# Mutating an antibody Fv against a TfoX C-terminal domain

A site built partly from loops poses a mixed chemical problem: exposed backbone and small polar side chains need hydrogen-bond partners to replace water, while neighbouring hydrophobic groups need cover. The site on this TfoX C-terminal domain-containing protein combines a serine-rich loop with a tail ending in leucine, proline, phenylalanine and tyrosine.

Target sequence: MGELSKLPNIGKIVEEQLNQVGIYTEEQLARLGSRQAWLKIQSIDSSACINRLMGLEGAIRKIKKTELPEDVKKELKEFYQEHKLPFY

Starting Fv: VH: QVQLVQSGAEVKKPGASVKVSCKASGYTFTKYVINWMRQAPGQGLEWMGWIWIKKDKRTYADKFQGRVTFTLDTSISTAYMELSRLRSDDTAVYYCARQPEDSTEYRGRMIWGQGTLVTVSS VL: DVVMTQSPLSLPVTLGQPASISCRSSQSLLNSKGKNPLHWYLQKPGQSPQLLIYEASNRDSGVPDRFSGSGSGTDFTLKISRVEAEDVGVYYCMQIISGPKTFGQGTKLEIK

The two are predicted to dock like this:
């Protein structure tokens, strides 16, 4: 496993997808932000869900996605609803 | 029963436009995505794009960007595909297909219209 | 765009014999939910395509058990254990892992 899978909420599949879209390091992920990283993943995998977006934000903050502040969760849910694609 | 009924065959000259209709019945029209595909004679299927009815959003395949337009008349549960500046290689059967917008219930199933033959000849 | 490559393109088969169709994608179709959104359709002569197999290996309702799908990632196979006359038509694989949907070129199955 690479550097990214050592972060909270990021497993093997998520790390592979991040690498596939050019994100290899924690610094790169943090600089890009959860929203833009999620959009890049959705561009290669339309099944990217809200839990993936929250997981990325948690990874950047070094916390579990369930520990995200409620206002952050609300903002991420709004972003997800605005940018999600029809699945299939 | 869910059904998509398309308009009849058309013969067009190069440079003209064609508008194919796709009338839906048996389900809530606004809860779904409509895909458009085409199939040239003796050839495979080609995706042209989709319209996400609830969000009024359209995505066109790059090949058709600038020549194809998807429109709706929700009062009669009908989707339209218009293809402009027709060429002879646009001769094909055009299909609409219904797709759920939520993948949790959908197992790859689309419901297809019967197809509309568009022939482009001089 | 994800390129889907089918083989063979023409498949003459004797009634009662097995048939096998291959589909290969230019990128992995394994998505973040651990599924492969690779579907198989049959287009019988004069008809619209009908779903046979969804998510690589699951038969759609009403599809005979002589049809089976397998594979993951980039390599997928549709098998028919014993070909019947009603199986004649063109078989397509289709992927939906990302934005544009793409189809294989089609495999025309005929009884010889």
């Amino acid at each position: 496993m690479g550097e990214l899978s050592k972060l909270p909420n990021i497993g093997k599949i998520v790390e592979e997808q991040l690498n596939q879209v050019g994100i290899y390091t924690e610094e790169q992920l943090a600089r890009l932000g959860s929203r833009q990283a999620w959009l890049k993943i959705q561009s290669i995998d339309s099944s990217a869900c809200i839990n993936r977006l929250m997981g990325l934000e948690g990874a950047i903050r070094k916390i579990k996605k369930t520990e995200l502040p409620e206002d952050v969760k609300k903002e991420l849910k709004e972003f997800y609803q605005e940018h999600k694609l029809p699945f299939y | 029963q869910v059904q998509l009924v398309q308009s009849g065959a058309e013969v067009k000259k190069p440079g003209a436009s064609v508008k194919v209709s796709c009338k839906a019945s048996g389900y809530t029209f606004t809860k779904y995505v409509i895909n458009w595909m085409r199939q040239a004679p003796g050839q495979g299927l080609e995706w042209m794009g989709w319209i996400w009815i609830k969000k009024d959003k359209r995505t066109y395949a790059d090949k058709f960007q600038g020549r194809v337009t998807f429109t709706l008349d929700t009062s009669i549960s009908t989707a339209y595909m218009e293809l402009s500046r027709l060429r002879s290689d646009d001769t094909a059967v055009y299909y609409c297909a219904r797709q759920p917008e939520d993948s949790t219930e959908y197992r790859g199933r689309m419901i297809w219209g019967q197809g509309t033959l568009v022939t482009v000849s001089s | 765009d994800v390129v889907m490559t089918q083989s063979p393109l023409s498949l003459p088969v004797t009634l009662g014999q097995p048939a096998s169709i291959s589909c290969r994608s230019s990128q992995s179709l394994l998505n973040s939910k651990g599924k492969n959104p690779l579907h198989w359709y049959l287009q019988k002569p004069g008809q619209s395509p009908q779903l046979l197999i969804y998510e690589a290996s699951n038969r759609d309702s009403g599809v005979p058990d002589r049809f089976s799908g397998s594979g993951s990632g980039t390599d997928f196979t549709l098998k028919i254990s014993r070909v019947e006359a009603e199986d004649v038509g063109v078989y397509y694989c289709m992927q939906i892992i990302s934005g544009p949907k793409t189809f294989g070129q089609g495999t025309k199955l005929e009884i010889k």

Binder residues are labelled HC (heavy chain) or LC (light chain) and numbered sequentially along each chain; unlabelled residues belong to the target. Initially, HC V33, HC W50 and HC W52 gather around P86, both chains meet Y88, and the LC hydrogen-bonds to D45, S46 and S47. All structures here are predicted, and the binding outcomes are computed from them rather than measured.

## HC Y to L at position 106 and G to Q at position 108

These mutations probably leave the modelled binder holding the target about as tightly. HC Y106 rests against Y88 and HC G108 grazes it, whereas neither replacement keeps a stable contact. The tyrosine's packing therefore seems dispensable, but the starting Fv remains the working design.

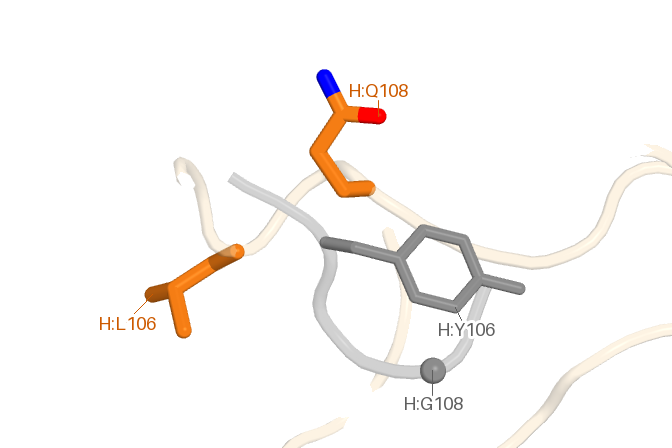
HC Y to L at position 106 and G to Q at position 108, with the old binder laid onto the new pose (old side chains gray, new orange, and target residues, too distant to appear here, otherwise blue). Each close-up shows one of several predicted models, with close polar atoms joined by dashes; the text counts only contacts that most of the models share.

## HC Y to W at position 106 and LC I to F at position 97

The summary for this pair is a predicted setback. Beforehand, HC Y106 touches Y88 and the backbone of LC I97 hydrogen-bonds to S46; afterwards, the binder cannot be placed reliably. Either larger side chain might crowd the interface, and neither is kept.

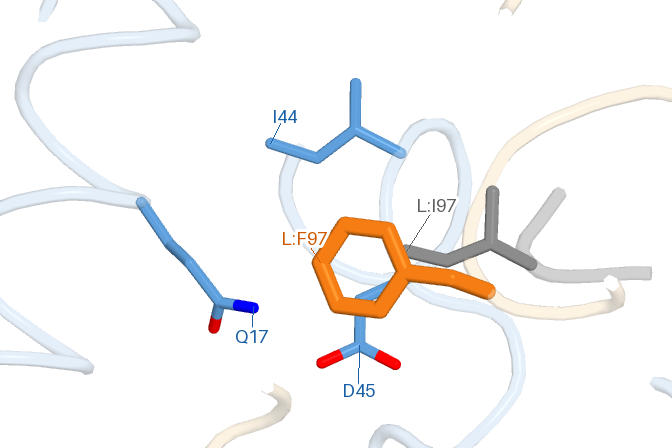
LC I to F at position 97, with target Q17, I44 and D45.

## LC K to Y at position 101

Assessed against the target, this variant shows a computed gain in affinity and becomes the working design. The lysine only lies against Y88, while the tyrosine both packs and hydrogen-bonds there, so a ring with a polar tip plausibly suits it better. Elsewhere, LC S32 trades a hydrogen bond to D45 for one to the S47 backbone, LC I96 loses its bond to S46, and HC K55 nears the similarly charged K84.

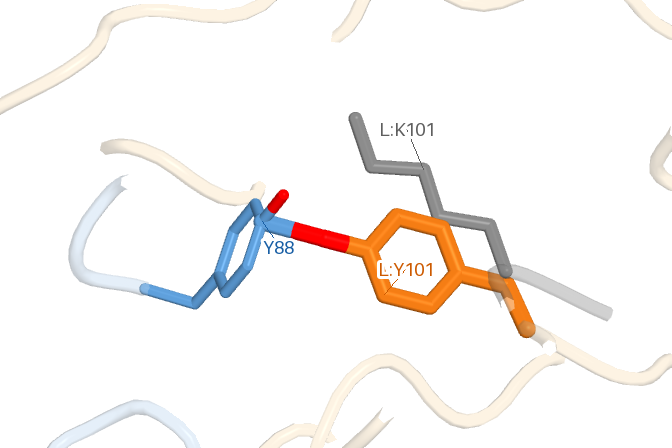
LC K to Y at position 101, with target Y88.

## HC W to V at position 52 and LC I to V at position 96

The two valines are expected to leave binding about as tight. HC W52 spans K84, L85 and P86, but valine reaches only P86; LC V96 preserves the isoleucine's contact with Y88. New contacts from HC P100 and HC M110 to Y88 may offset the lost surface. The pair is not carried forward.

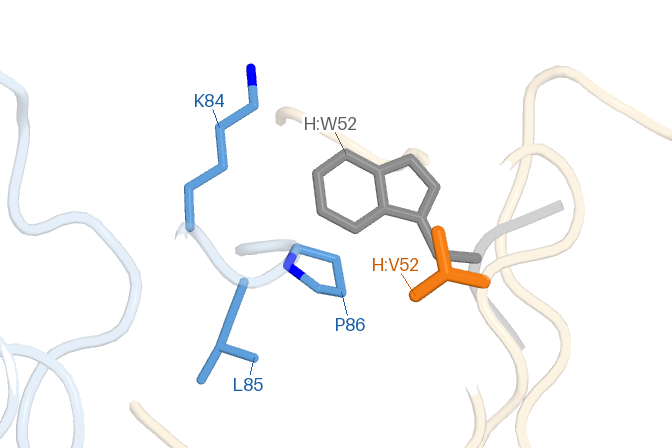
HC W to V at position 52, with target K84, L85 and P86.

## LC S to Q at position 28

In summary, this mutation is predicted to be neutral. The serine only brushes Q20, and the longer glutamine finds no lasting partner, as suits a position at the rim. The working design keeps serine.

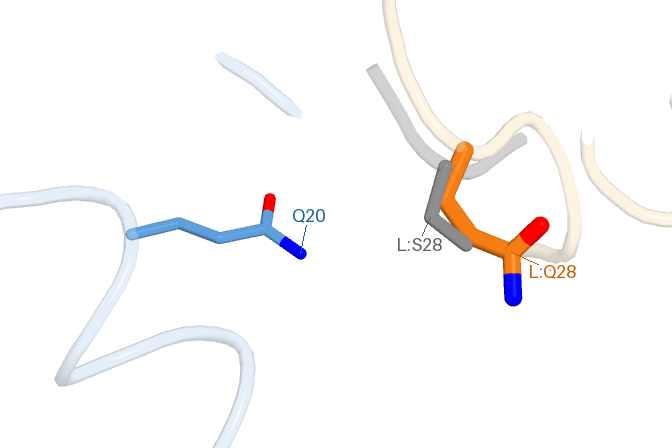
LC S to Q at position 28, with target Q20.

## HC K to R at positions 55 and 57

Against the target, the double arginine variant gains predicted affinity, and both mutations are adopted. HC K55 merely sits near the positive K84. HC R55 still faces that charge, but also packs against K84 and hydrogen-bonds to the side chain and backbone of Q81. At HC position 57, a hydrogen bond moves from the backbone of E82 to that of K84. Arginine's broad guanidinium group, with several donors, may explain the benefit, although neither mutation is tested alone.

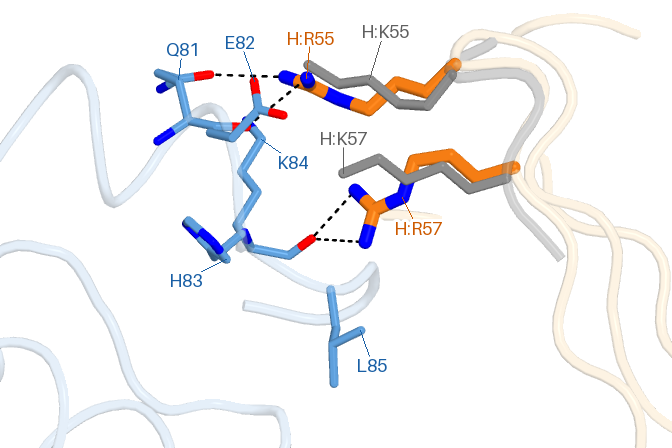
HC K to R at positions 55 and 57, with target Q81 through L85.

## HC R to K at position 57 and LC Y to K at position 101

Restoring these lysines probably leaves the modelled binder holding far less tightly. HC R57 bonds to the K84 backbone in the working design, while LC Y101 by now has no persistent target contact. The variant yields no dependable pose, so contacts cannot apportion the loss. Both reversions are discarded.

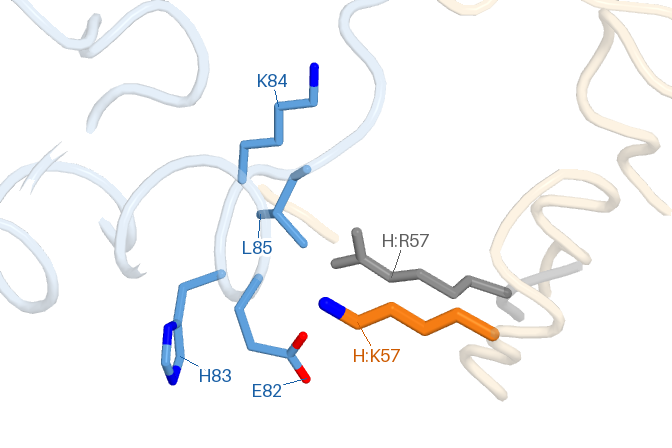
HC R to K at position 57, with target E82 through L85.

## HC Q to L at position 99 and LC N to Q at position 31

This round amounts to a large predicted setback. HC Q99 skims F87 and LC N31 lies against S47, but the mutated binder has no convincing placement. Removing one amide or extending the other could be responsible, and both original residues stay.

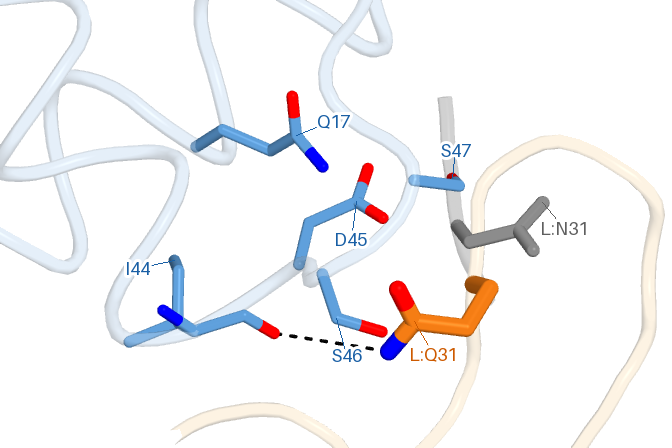
LC N to Q at position 31, with target Q17 and I44 through S47.

## HC D to G at position 102

The glycine variant shows a computed loss in affinity and is set aside. Both residues make only glancing contact with F87, but the backbone hydrogen bond between HC E101 and F87 disappears, as does the packing of HC R55 against K84. Glycine's flexibility may loosen the loop that presents HC E101.

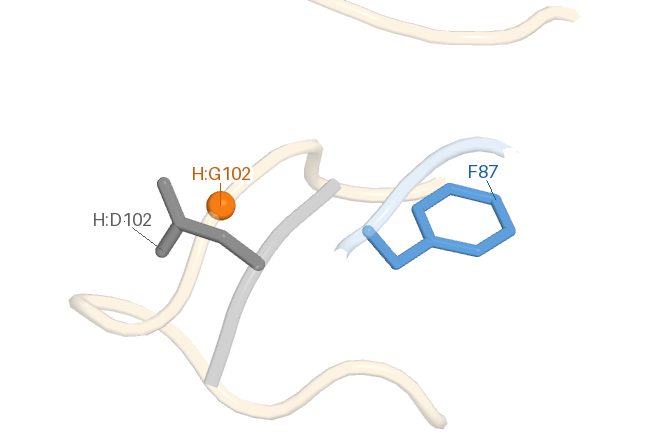
HC D to G at position 102, with target F87.

## LC I to S at position 96

Serine is expected to make the binder hold the target far more tightly, and it joins the working design. The isoleucine at this stage hardly reaches S46, whereas serine packs against Y88 and hydrogen-bonds to its backbone. HC M110 also gains packing and a backbone hydrogen bond with Y88, and HC T104 meets F87. A small polar side chain apparently lets the target's last residue settle between the two chains.

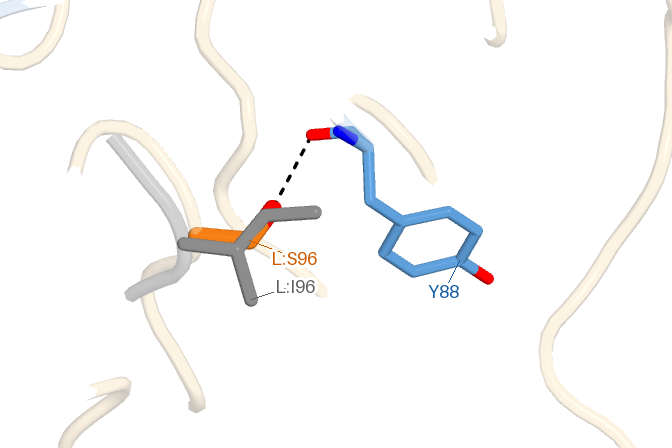
LC I to S at position 96, with target Y88.

## HC D to M at position 102 and LC P to F at position 37

The summary for these mutations is a large computed setback. HC D102 now packs against F87, and LC P37 lies at the edge of Y88; with both replaced, no trustworthy pose emerges. Added bulk near the tail or loss of proline's rigidity might be the cause. Neither is retained.

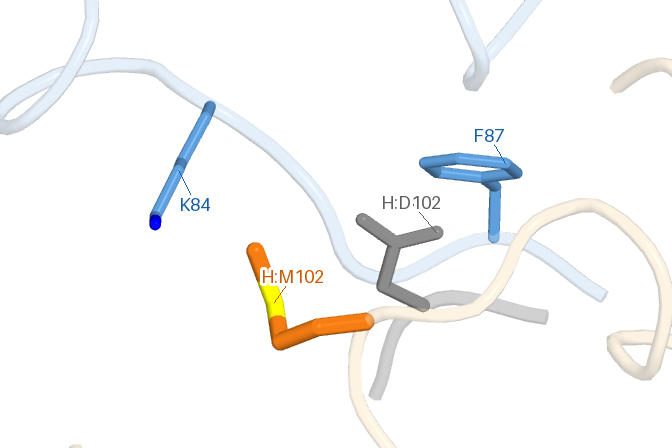
HC D to M at position 102, with the variant laid onto the earlier design's pose beside target K84 and F87.

## HC Q to I at position 99

Set against the target, this variant suffers a large loss in predicted affinity and is dropped. Glutamine packs against Y88, but isoleucine holds no contact. HC P100 also loses Y88, HC W50 loses L85, and the backbone bond from HC E101 to F87 breaks. Together with the earlier pair containing leucine, this suggests that branched hydrophobic residues here disturb the seating of the tail.

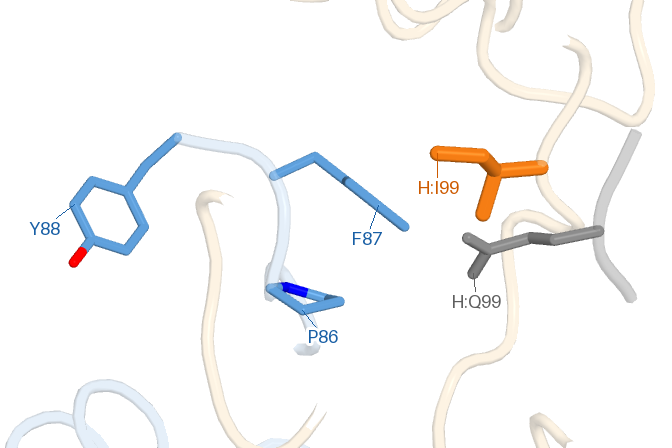
HC Q to I at position 99, with target P86, F87 and Y88.

## HC R to K at position 109

This exchange comes out as a neutral change in the prediction. Both side chains are positive and scarcely touch Y88, so there seems little to gain or lose. Arginine stays.

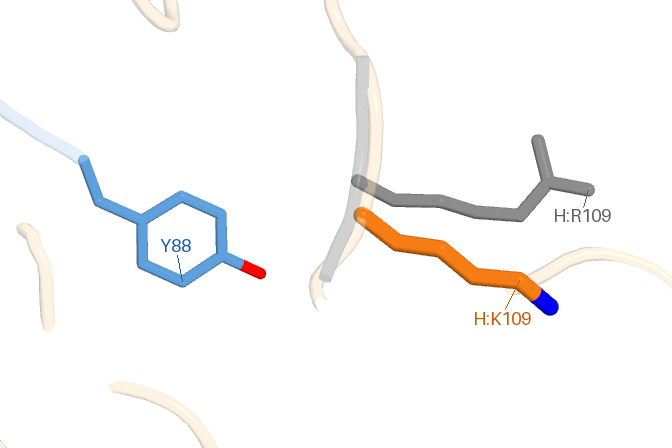
HC R to K at position 109, with target Y88.

## HC M to L at position 110 and LC S to Q at position 98

These mutations probably weaken the modelled binding, and they are not kept. HC L110 still packs against Y88 but lacks the backbone hydrogen bond made by HC M110, while LC Q98 touches I44 as serine does. Contacts with F87 rearrange, and LC Y101 regains Y88. The missing bond may outweigh the new contacts, though neither mutation is isolated.

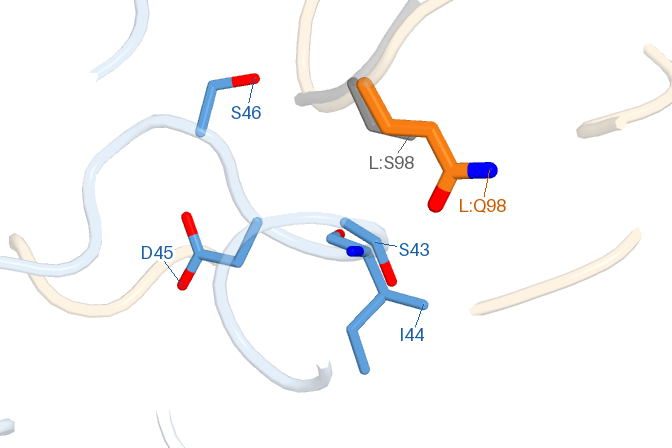
LC S to Q at position 98, with target S43 through S46.

## LC I to N at position 97

The asparagine variant shows a large computed loss in affinity, so isoleucine remains. Asparagine keeps the backbone-to-backbone bond with S46 and adds a hydrogen bond to the I44 backbone, but gives up packing against D45 and a further bond to S46. LC S32 also exchanges a bond to S47 for one to D45. Isoleucine's shape may keep these loops aligned in a way that a new polar contact cannot.

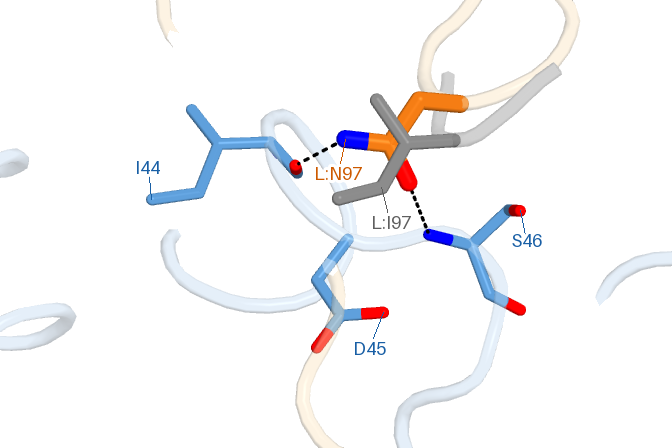
LC I to N at position 97, with target I44, D45 and S46.

## HC D to S at position 102

Serine is expected to leave binding about as tight, and it is not adopted. It lies against F87 just as aspartate does. The negative charge thus appears unnecessary, which supports flexibility as the explanation for the glycine result.

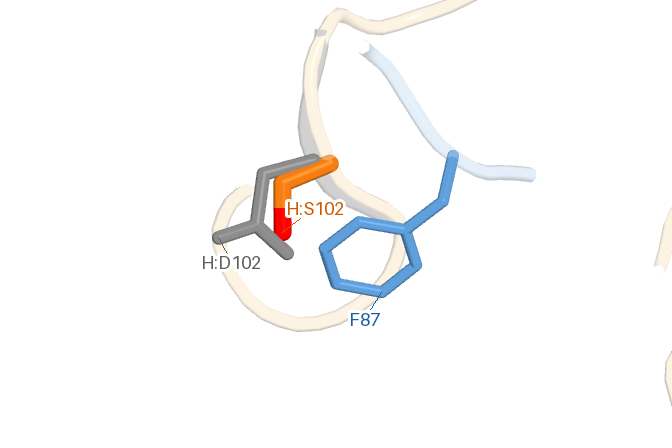
HC D to S at position 102, with target F87.

## The resulting design and the target's preferences

The best design carries HC K to R at positions 55 and 57, LC I to S at position 96 and LC K to Y at position 101. It is predicted to bind far better than the starting Fv, with moderate confidence in the modelled interface.

Final Fv: VH: QVQLVQSGAEVKKPGASVKVSCKASGYTFTKYVINWMRQAPGQGLEWMGWIWIKRDRRTYADKFQGRVTFTLDTSISTAYMELSRLRSDDTAVYYCARQPEDSTEYRGRMIWGQGTLVTVSS VL: DVVMTQSPLSLPVTLGQPASISCRSSQSLLNSKGKNPLHWYLQKPGQSPQLLIYEASNRDSGVPDRFSGSGSGTDFTLKISRVEAEDVGVYYCMQSISGPYTFGQGTKLEIK

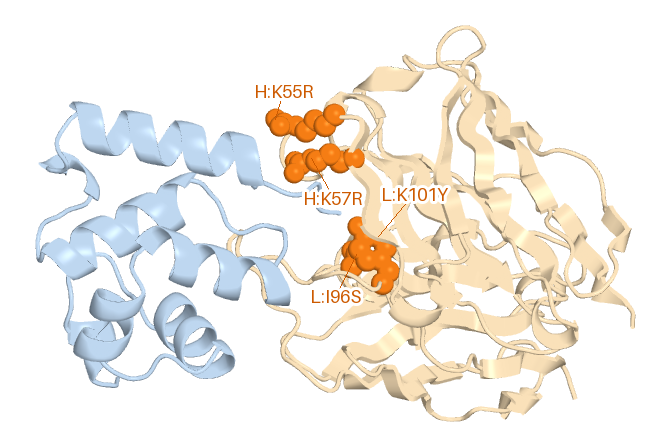
The whole final complex, with the target pale blue, the binder pale orange and side chains that differ from the start as orange spheres.

The predictions favor a binder that covers the target's tail while hydrogen-bonding to its backbone. HC V33, HC W50 and HC W52 give P86 hydrophobic cover, although valine is tolerated at HC position 52 in one pairing. HC positions 101 to 104 hold F87. Around Y88, the preferred residues are a small hydroxyl-bearing serine at LC position 96, glutamine at HC position 99 and, less certainly, methionine at HC position 110. Tyrosine is favored over lysine at LC position 101, though the final contacts do not explain why.

On the flanks, the predictions favor the arginine pair at HC positions 55 and 57, bonding to Q81, E82 and K84, and aliphatic LC I97 with polar LC S32 along D45 to S47. They argue against glycine at HC position 102, isoleucine at HC position 99 and asparagine at LC position 97. Larger aromatic residues at HC position 106 and LC positions 37 and 97 also look risky, although that evidence comes only from paired mutations.